# Tuning a helical minibinder against a bacterial DUF433 protein

The starting design was an 87-residue minibinder that rested its second and third helices against a bacterial DUF433 domain-containing protein. All structures and outcomes described here were predicted by computer, and none was measured in an experiment.

Target sequence: MSAPDPLITTSPDRLSGTPVFAGTPVPVQTLVEYLEAGDSLDDFLADFPSVSREHAVAVLEVAKSALLDKAVAT

Starting binder sequence: SMSLKERIEELLKKAQNRLEAMKNGDVKDPDDVGAHMIVGAMDMAEAIDEAEGEMDDEEAAEIAELFLELVLTLNEMSDVRNEIKAQ

The two are predicted to dock like this:
């Protein structure tokens, strides 16, 4: 039985590593930058076809969970 | 030059309007689970951290409540999207 695949891995070629979508060279920050610029999720997926919609949505859901943890902390 | 509170209130209103539109079947961007608003909330979280030592207790409590309401609204969008897809 294999271990579950991670959603995000770190690049070993930098001091802290750049978070990337697992199995791709695409940084998670690239999705964030697209959205900050006003581009759509579809625009991102078209430009980075190695990232599936389900993968991008799963990473965004993790981000929402982290935000909720922060919001309930005192 | 909007205050942090006003920025959160504005994003919260947008999130609430989006959630209502999703519930009513008026989804303009059905493949978007509030992605832009998630990033906006990440920016707000950073701004809150930067301001934390400069707010009095009342202001901090108001901002914490608004931010919690914002994130809960964003999380509900995921539930509504999943319910729509299951139909």
């Amino acid at each position: 039985m294999s271990a579950p695949d991670p959603l995000i891995t770190t690049s070993p070629d930098r001091l802290s590593g750049t978070p990337v979508f697992a199995g791709t060279p695409v940084p998670v920050q690239t999705l964030v930058e697209y959205l900050e610029a006003g581009d759509s999720l579809d625009d991102f997926l078209a430009d980075f076809p190695s990232v599936s919609r389900e993968h991008a949505v799963a990473v965004l859901e993790v981000a929402k969970s982290a935000l909720l943890d922060k919001a309930v902390a005192t | 030059s909007m205050s942090l509170k006003e920025r959160i209130e504005e994003l919260l209103k947008k999130a609430q309007n989006r959630l209502e539109a999703m519930k009513n079947g008026d989804v303009k961007d059905p493949d978007d689970v509030g992605a832009h608003m998630i990033v906006g909330a990440m920016d707000m979280a950073e701004a809150i951290d930067e301001a934390e030592g400069e707010m009095d207790d009342e202001e901090a409590a108001e901002i914490a409540e608004l931010f919690l309401e914002l994130v809960l609204t964003l999380n509900e969008m995921s539930d509504v999207r999943n319910e729509i897809k299951a139909q």

On binder helix 2, Ile38 lay against target Leu60 and Lys64, while Val39 met target Val32, Leu35 and Glu36. On helix 3, Val71 nestled among target Leu67, Leu68 and Ala71. Around this largely nonpolar contact, binder Asp31 and Asp49 formed salt bridges with target Arg53 and Lys70, respectively.

Each round mutated the template, meaning the best design so far, and was judged against it.

## Round 1: Asn75Asp

Asn75Asp, on binder helix 3, was superior by the score and entered the template. The asparagine had only grazed target Lys64 and Leu68, whereas aspartate formed a salt bridge with that lysine. Adding a complementary charge with almost no change in size probably explained the gain.

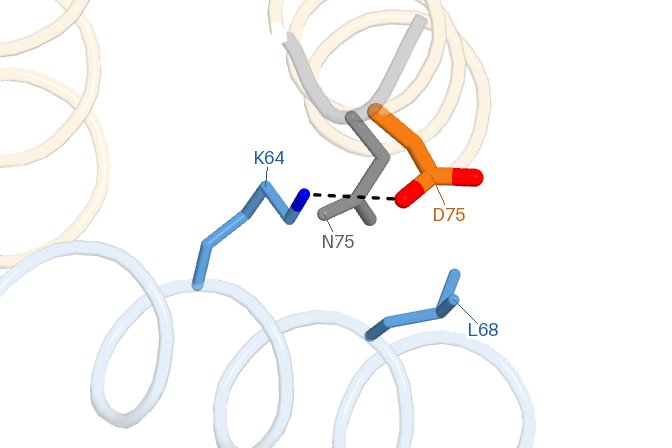
Asn75Asp is shown with the old side chain in gray, the new one in orange, and target Lys64 and Leu68 in blue. Dashes in these pictures mark polar contacts in a single prediction; only those that persist from model to model count as bonds in the text.

## Round 2: Ile38Tyr and Arg81Leu

With Ile38Tyr and Arg81Leu, the design was expected to be a far weaker binder. It could not be placed reliably on the target. Tyrosine may have crowded target Leu60 and Lys64, and leucine could not reproduce the arginine's salt bridge to target Glu61, but the two effects were not separated.

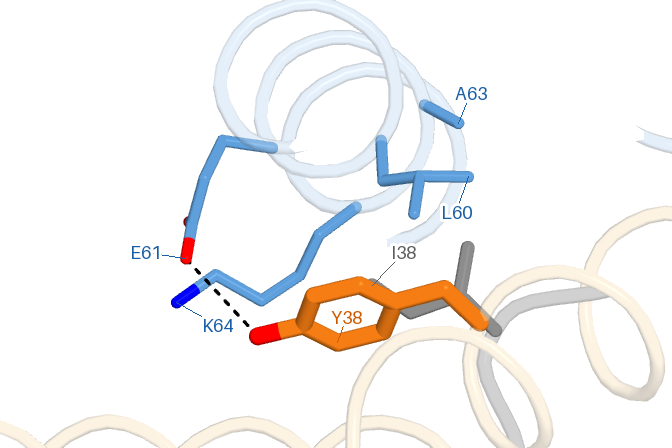
Ile38Tyr is shown beside target Leu60, Glu61, Ala63 and Lys64.

## Round 3: Ala41Gly and Arg81Lys

Pairing Ala41Gly with Arg81Lys proved far inferior by the score. The contacts did not explain this: binder position 41 still brushed target Leu67, and lysine kept the salt bridge to target Glu61. Glycine might have destabilized helix 2, though either mutation could have been responsible.

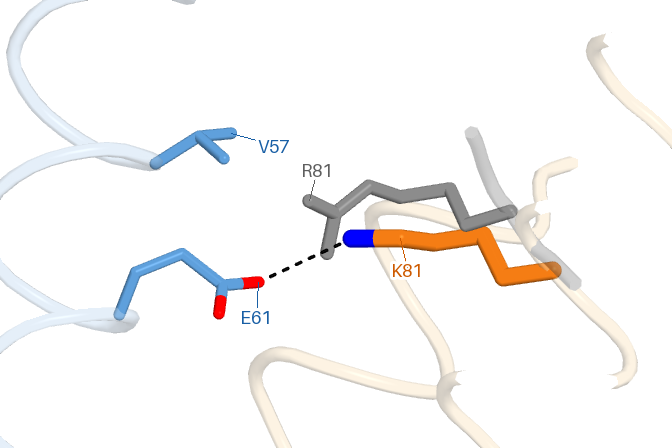
Arg81Lys appears with target Val57 and Glu61.

## Round 4: Ser78Arg

Ser78Arg, on helix 3, gave a binder predicted to be weaker. Serine had hydrogen-bonded to target Glu61 and Lys64. Arginine formed a salt bridge with the glutamate but brought its positive charge close to the lysine, and that repulsion may have outweighed the new attraction.

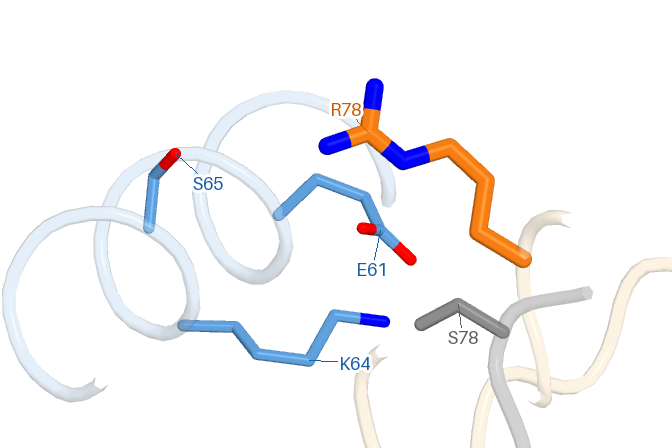
Ser78Arg is drawn with target Glu61, Lys64 and Ser65.

## Round 5: Ile38Arg

By the score, Ile38Arg was far inferior. Isoleucine had packed against target Leu60 and Lys64, while the variant found no dependable binding position. A long, charged side chain probably suited neither the nonpolar leucine nor the positive lysine.

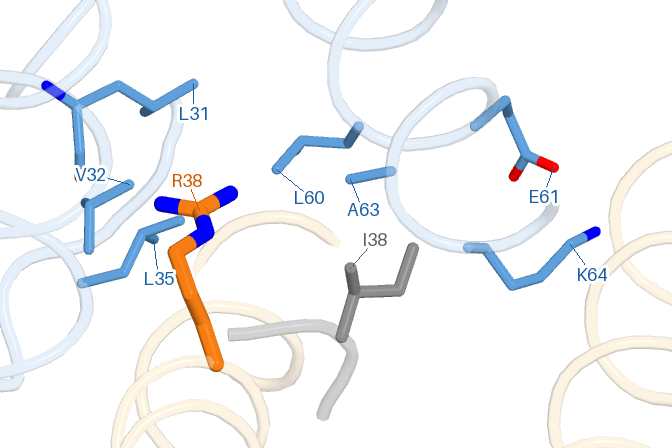
Ile38Arg is overlaid on the earlier design's pose, near target Leu35, Leu60 and Lys64.

## Round 6: Ile38Trp

Ile38Trp was expected to make a much weaker binder. Its placement on the target was uncertain. Since tryptophan is largely nonpolar, the result suggested that the site by target Leu60 and Lys64 selected for size and shape as well as hydrophobicity.

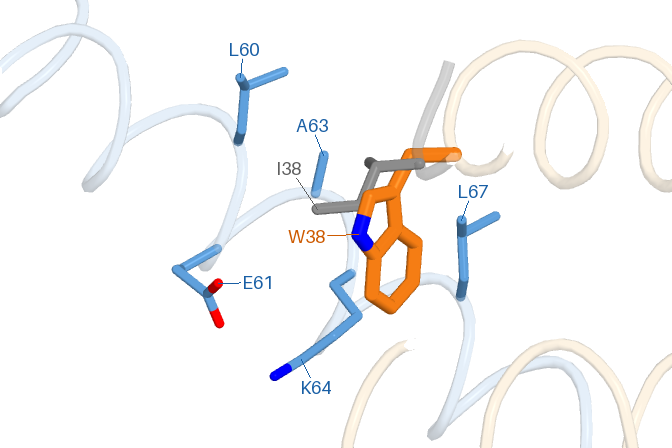
Ile38Trp is overlaid on the earlier design's pose, near target Leu60, Lys64 and Leu67.

## Round 7: Leu72Met

Leu72Met left the score essentially unchanged and was not kept. Both side chains reached from helix 3 to make only glancing contact with target Leu68, so exchanging one nonpolar residue for another plausibly mattered little.

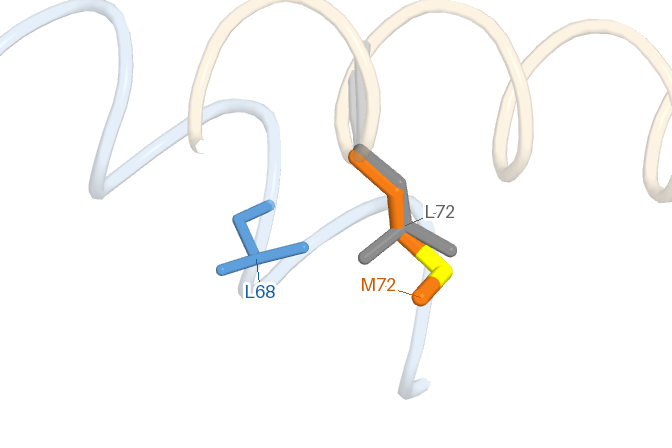
Leu72Met appears beside target Leu68.

## Round 8: His36Ala

His36Ala, on helix 2, scored level with the template, which stayed as it was. Histidine had leaned on target Leu35 and hydrogen-bonded to the backbone of target Asp39. Alanine lost that bond and hardly reached the leucine, suggesting that these contacts added little net benefit.

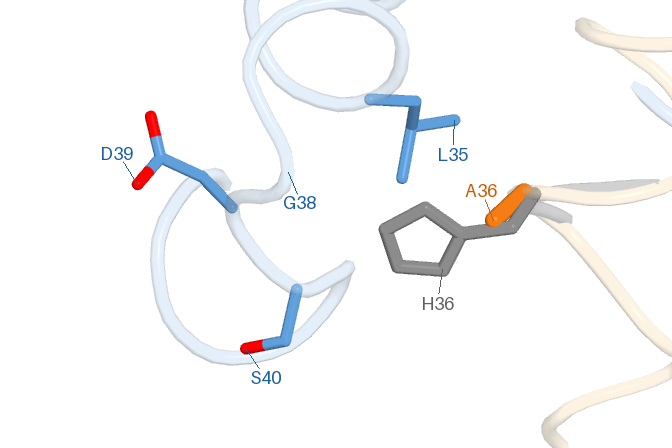
His36Ala is shown with target Leu35, Gly38, Asp39 and Ser40.

## Round 9: Ala35Tyr

The Ala35Tyr variant was inferior by the score. The binder's alanine had sat against target Leu35, while tyrosine reached target Leu41, Val57 and Leu60. However, binder Asp31 lost contact with target Val57, and binder His36 lost its hydrogen bond. The large ring may have made its contacts at the expense of its neighbors on helix 2.

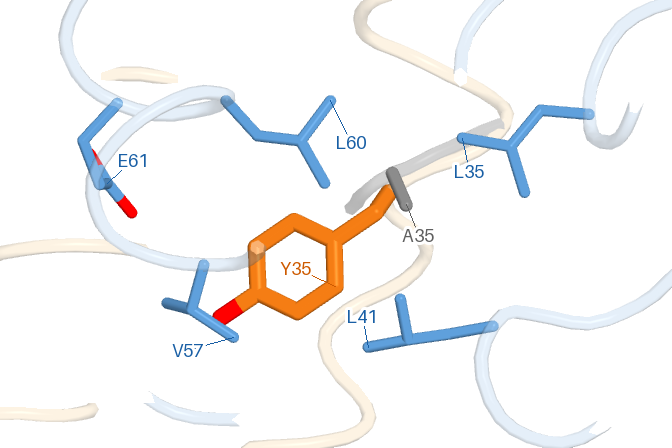
Ala35Tyr is drawn among target Leu35, Leu41, Val57 and Leu60.

## Round 10: Ile38Asp

For Ile38Asp, the prediction was a far weaker binder. No trustworthy arrangement of the complex emerged. Aspartate offers little nonpolar surface to target Leu60, and burying its charge is costly, which nearby target Lys64 apparently could not offset.

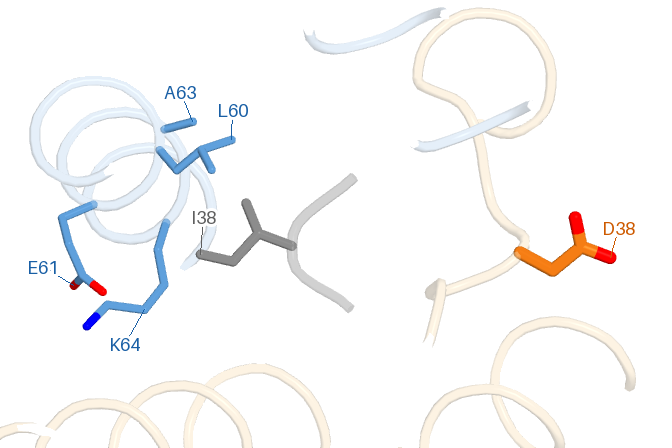
Ile38Asp is overlaid on the earlier design's pose, near target Leu60, Glu61 and Lys64.

## Round 11: Asp31Arg and Ala41Met

Together on helix 2, Asp31Arg and Ala41Met were far inferior by the score. The variant had no reliable pose. Reversing the charge that had paired with target Arg53 was one plausible cause, and adding bulk near target Leu67 was another.

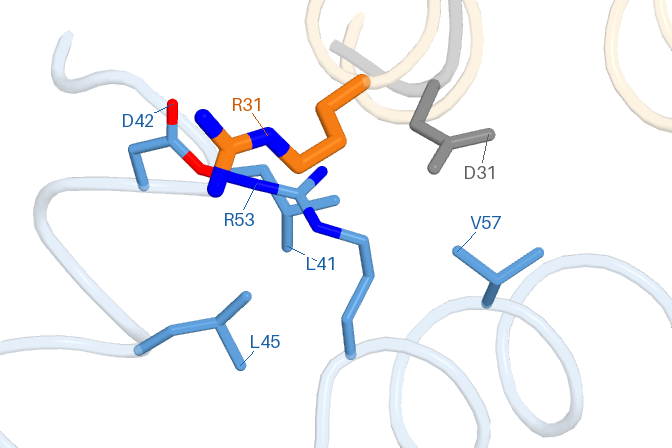
Asp31Arg is overlaid on the earlier design's pose, near target Asp42, Arg53 and Val57.

## Round 12: Asp26Glu and Asn82Asp

The design carrying Asp26Glu and Asn82Asp was expected to bind about as well as the template and was set aside. Neither binder position, 26 in a loop or 82 on helix 3, touched the target consistently before or after mutation.

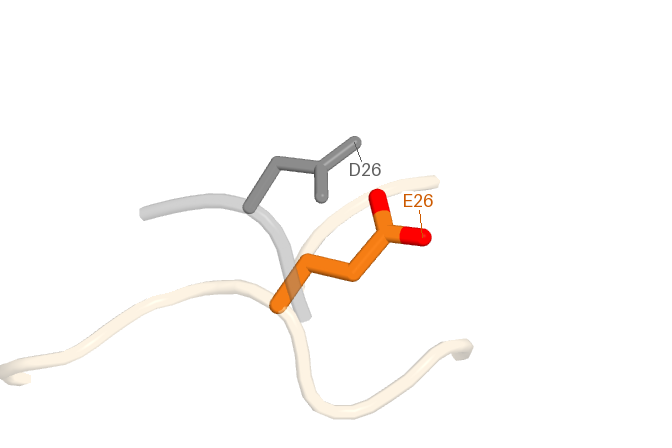
Asp26Glu is shown with no target residue close enough to draw.

## Round 13: Ser3Thr and Leu68Lys

Ser3Thr with Leu68Lys was far superior by the score, and both joined Asn75Asp in the template. Binder position 3, in a loop, made no lasting target contact in either form. On helix 3, binder Leu68 had packed against target Ala71, whereas lysine only skimmed target Ala71 and Val72.

Elsewhere, binder Leu72 settled against target Leu68, while binder Ala35, Met42 and Ala45 lost packing contacts. These shifts did not account for so large a gain. Lysine may have suited the edge of the interface better than leucine, but neither mutation was tested alone.

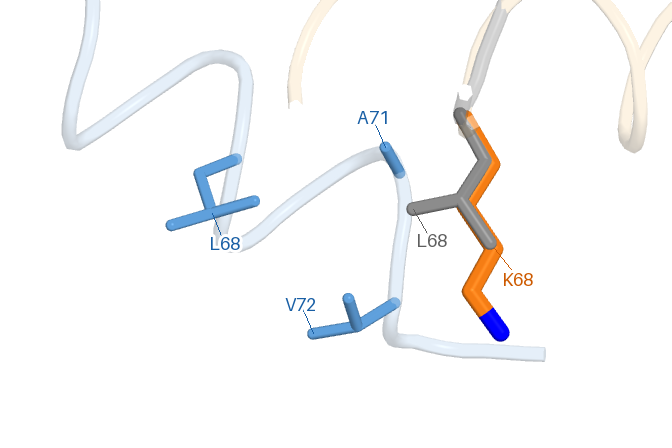
The binder's Leu68Lys appears with target Leu68, Ala71 and Val72.

## Round 14: His36Lys

His36Lys was comparable to the new template by the score and was not adopted. Lysine kept the packing against target Leu35 but gave up the backbone hydrogen bond to target Asp39. As with alanine, that bond appeared dispensable.

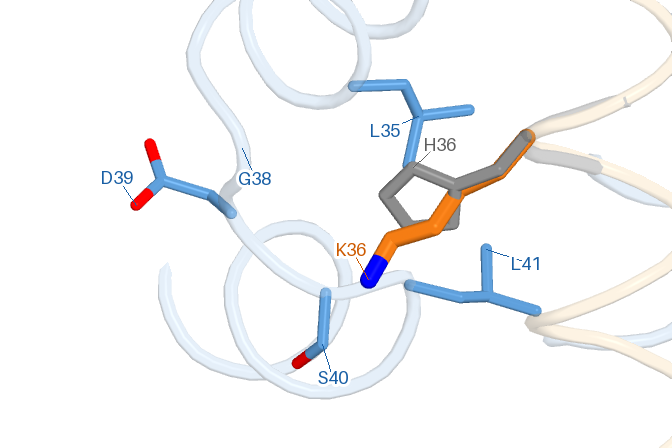
His36Lys is shown beside target Leu35, Asp39 and Leu41.

## Round 15: Asp29Tyr

Asp29Tyr, in a binder loop, was expected to yield a weaker binder. Aspartate had formed a salt bridge with target Arg53, despite lying near the like charge of target Asp42. Tyrosine made no persistent contact, and binder Asp31 also lost its bridge to the arginine. Losing both charge pairs probably caused the decline.

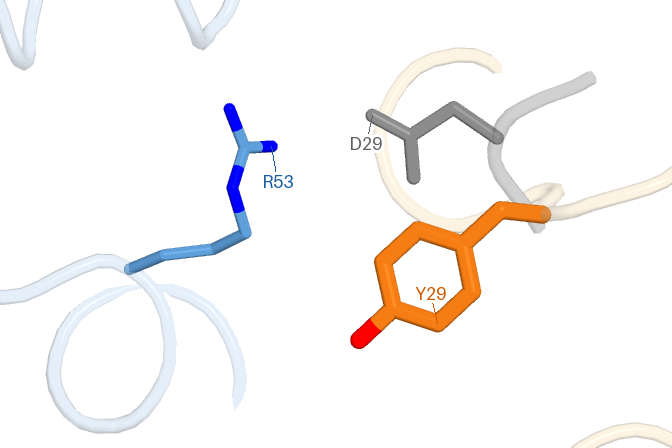
Asp29Tyr is shown near target Arg53, with the old binder overlaid on the new pose.

## Round 16: His36Lys and Ala47Ser

Combining His36Lys with Ala47Ser made no appreciable difference to the score, so the template stood. Lysine again rested on target Leu35 without the hydrogen bond. Binder position 47, on helix 2, had no sustained target contact as either alanine or serine.

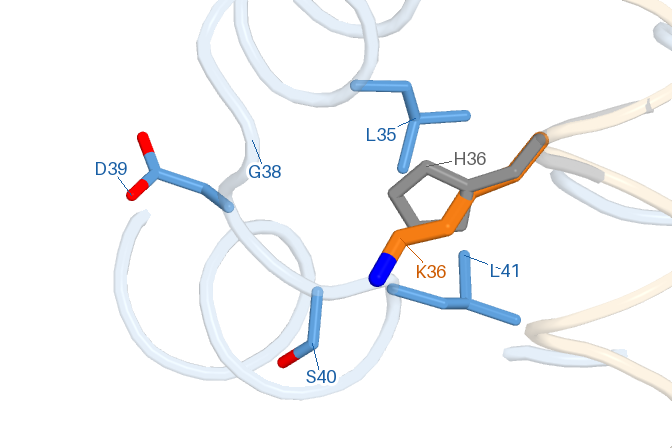
His36Lys is drawn with target Leu35, Gly38, Asp39 and Ser40.

## Round 17: His36Lys and Ala45Ser

His36Lys plus Ala45Ser was predicted to bind much like the template and was not carried forward. Lysine behaved as before. On helix 2, Ala45 had scarcely reached target Leu67, while serine hydrogen-bonded to target Lys70. Such a bond competes with water, which may be why the pair brought no benefit.

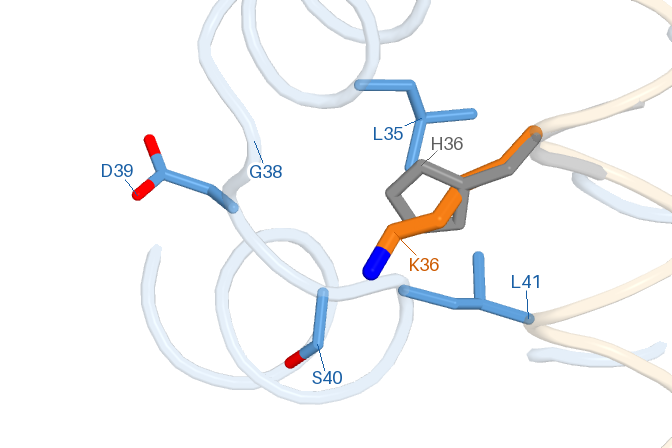
His36Lys appears near target Leu35, Asp39, Ser40 and Leu41.

## The final design

The best design was the template from round 13, carrying Ser3Thr, Leu68Lys and Asn75Asp. It was far superior to the starting design by the score, and its interface was predicted with confidence.

Final binder sequence: SMTLKERIEELLKKAQNRLEAMKNGDVKDPDDVGAHMIVGAMDMAEAIDEAEGEMDDEEAAEIAELFKELVLTLDEMSDVRNEIKAQ

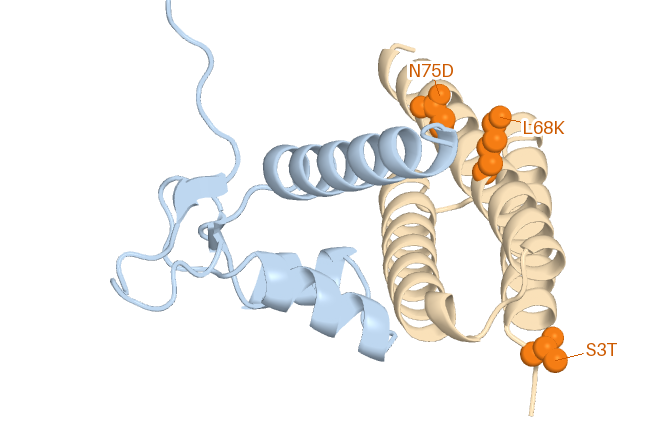
The whole final complex is shown with the target in pale blue, the binder in pale orange, and side chains that differ from the start as orange spheres.

## What this target wants from a binder

The predictions favored a nonpolar center, with binder Ile38 against target Leu60 and Lys64. A medium-sized aliphatic side chain seemed to fit best there, since every design with an aromatic or charged replacement fared far worse. Binder Val39, Phe67 and Val71 supplied further hydrophobic packing, though they were never varied.

Around that center, the favored design matched the target's charges. Binder Asp29 and Asp31 paired with target Arg53, binder Asp75 with target Lys64, binder Asp49 with target Lys70, and binder Arg81 with target Glu61. Single mutations supported the aspartates at 29 and 75 most directly. The predictions also favored binder Thr3 and Lys68 as a pair, and accepted histidine, alanine or lysine at position 36.

They argued against removing an acidic partner of target Arg53, and against replacing the binder's small Ala35 with tyrosine or its Ser78 with arginine, even though both larger residues made new contacts. Binder Ala41 and Arg81 were safest left alone, although they were only ever changed alongside another mutation.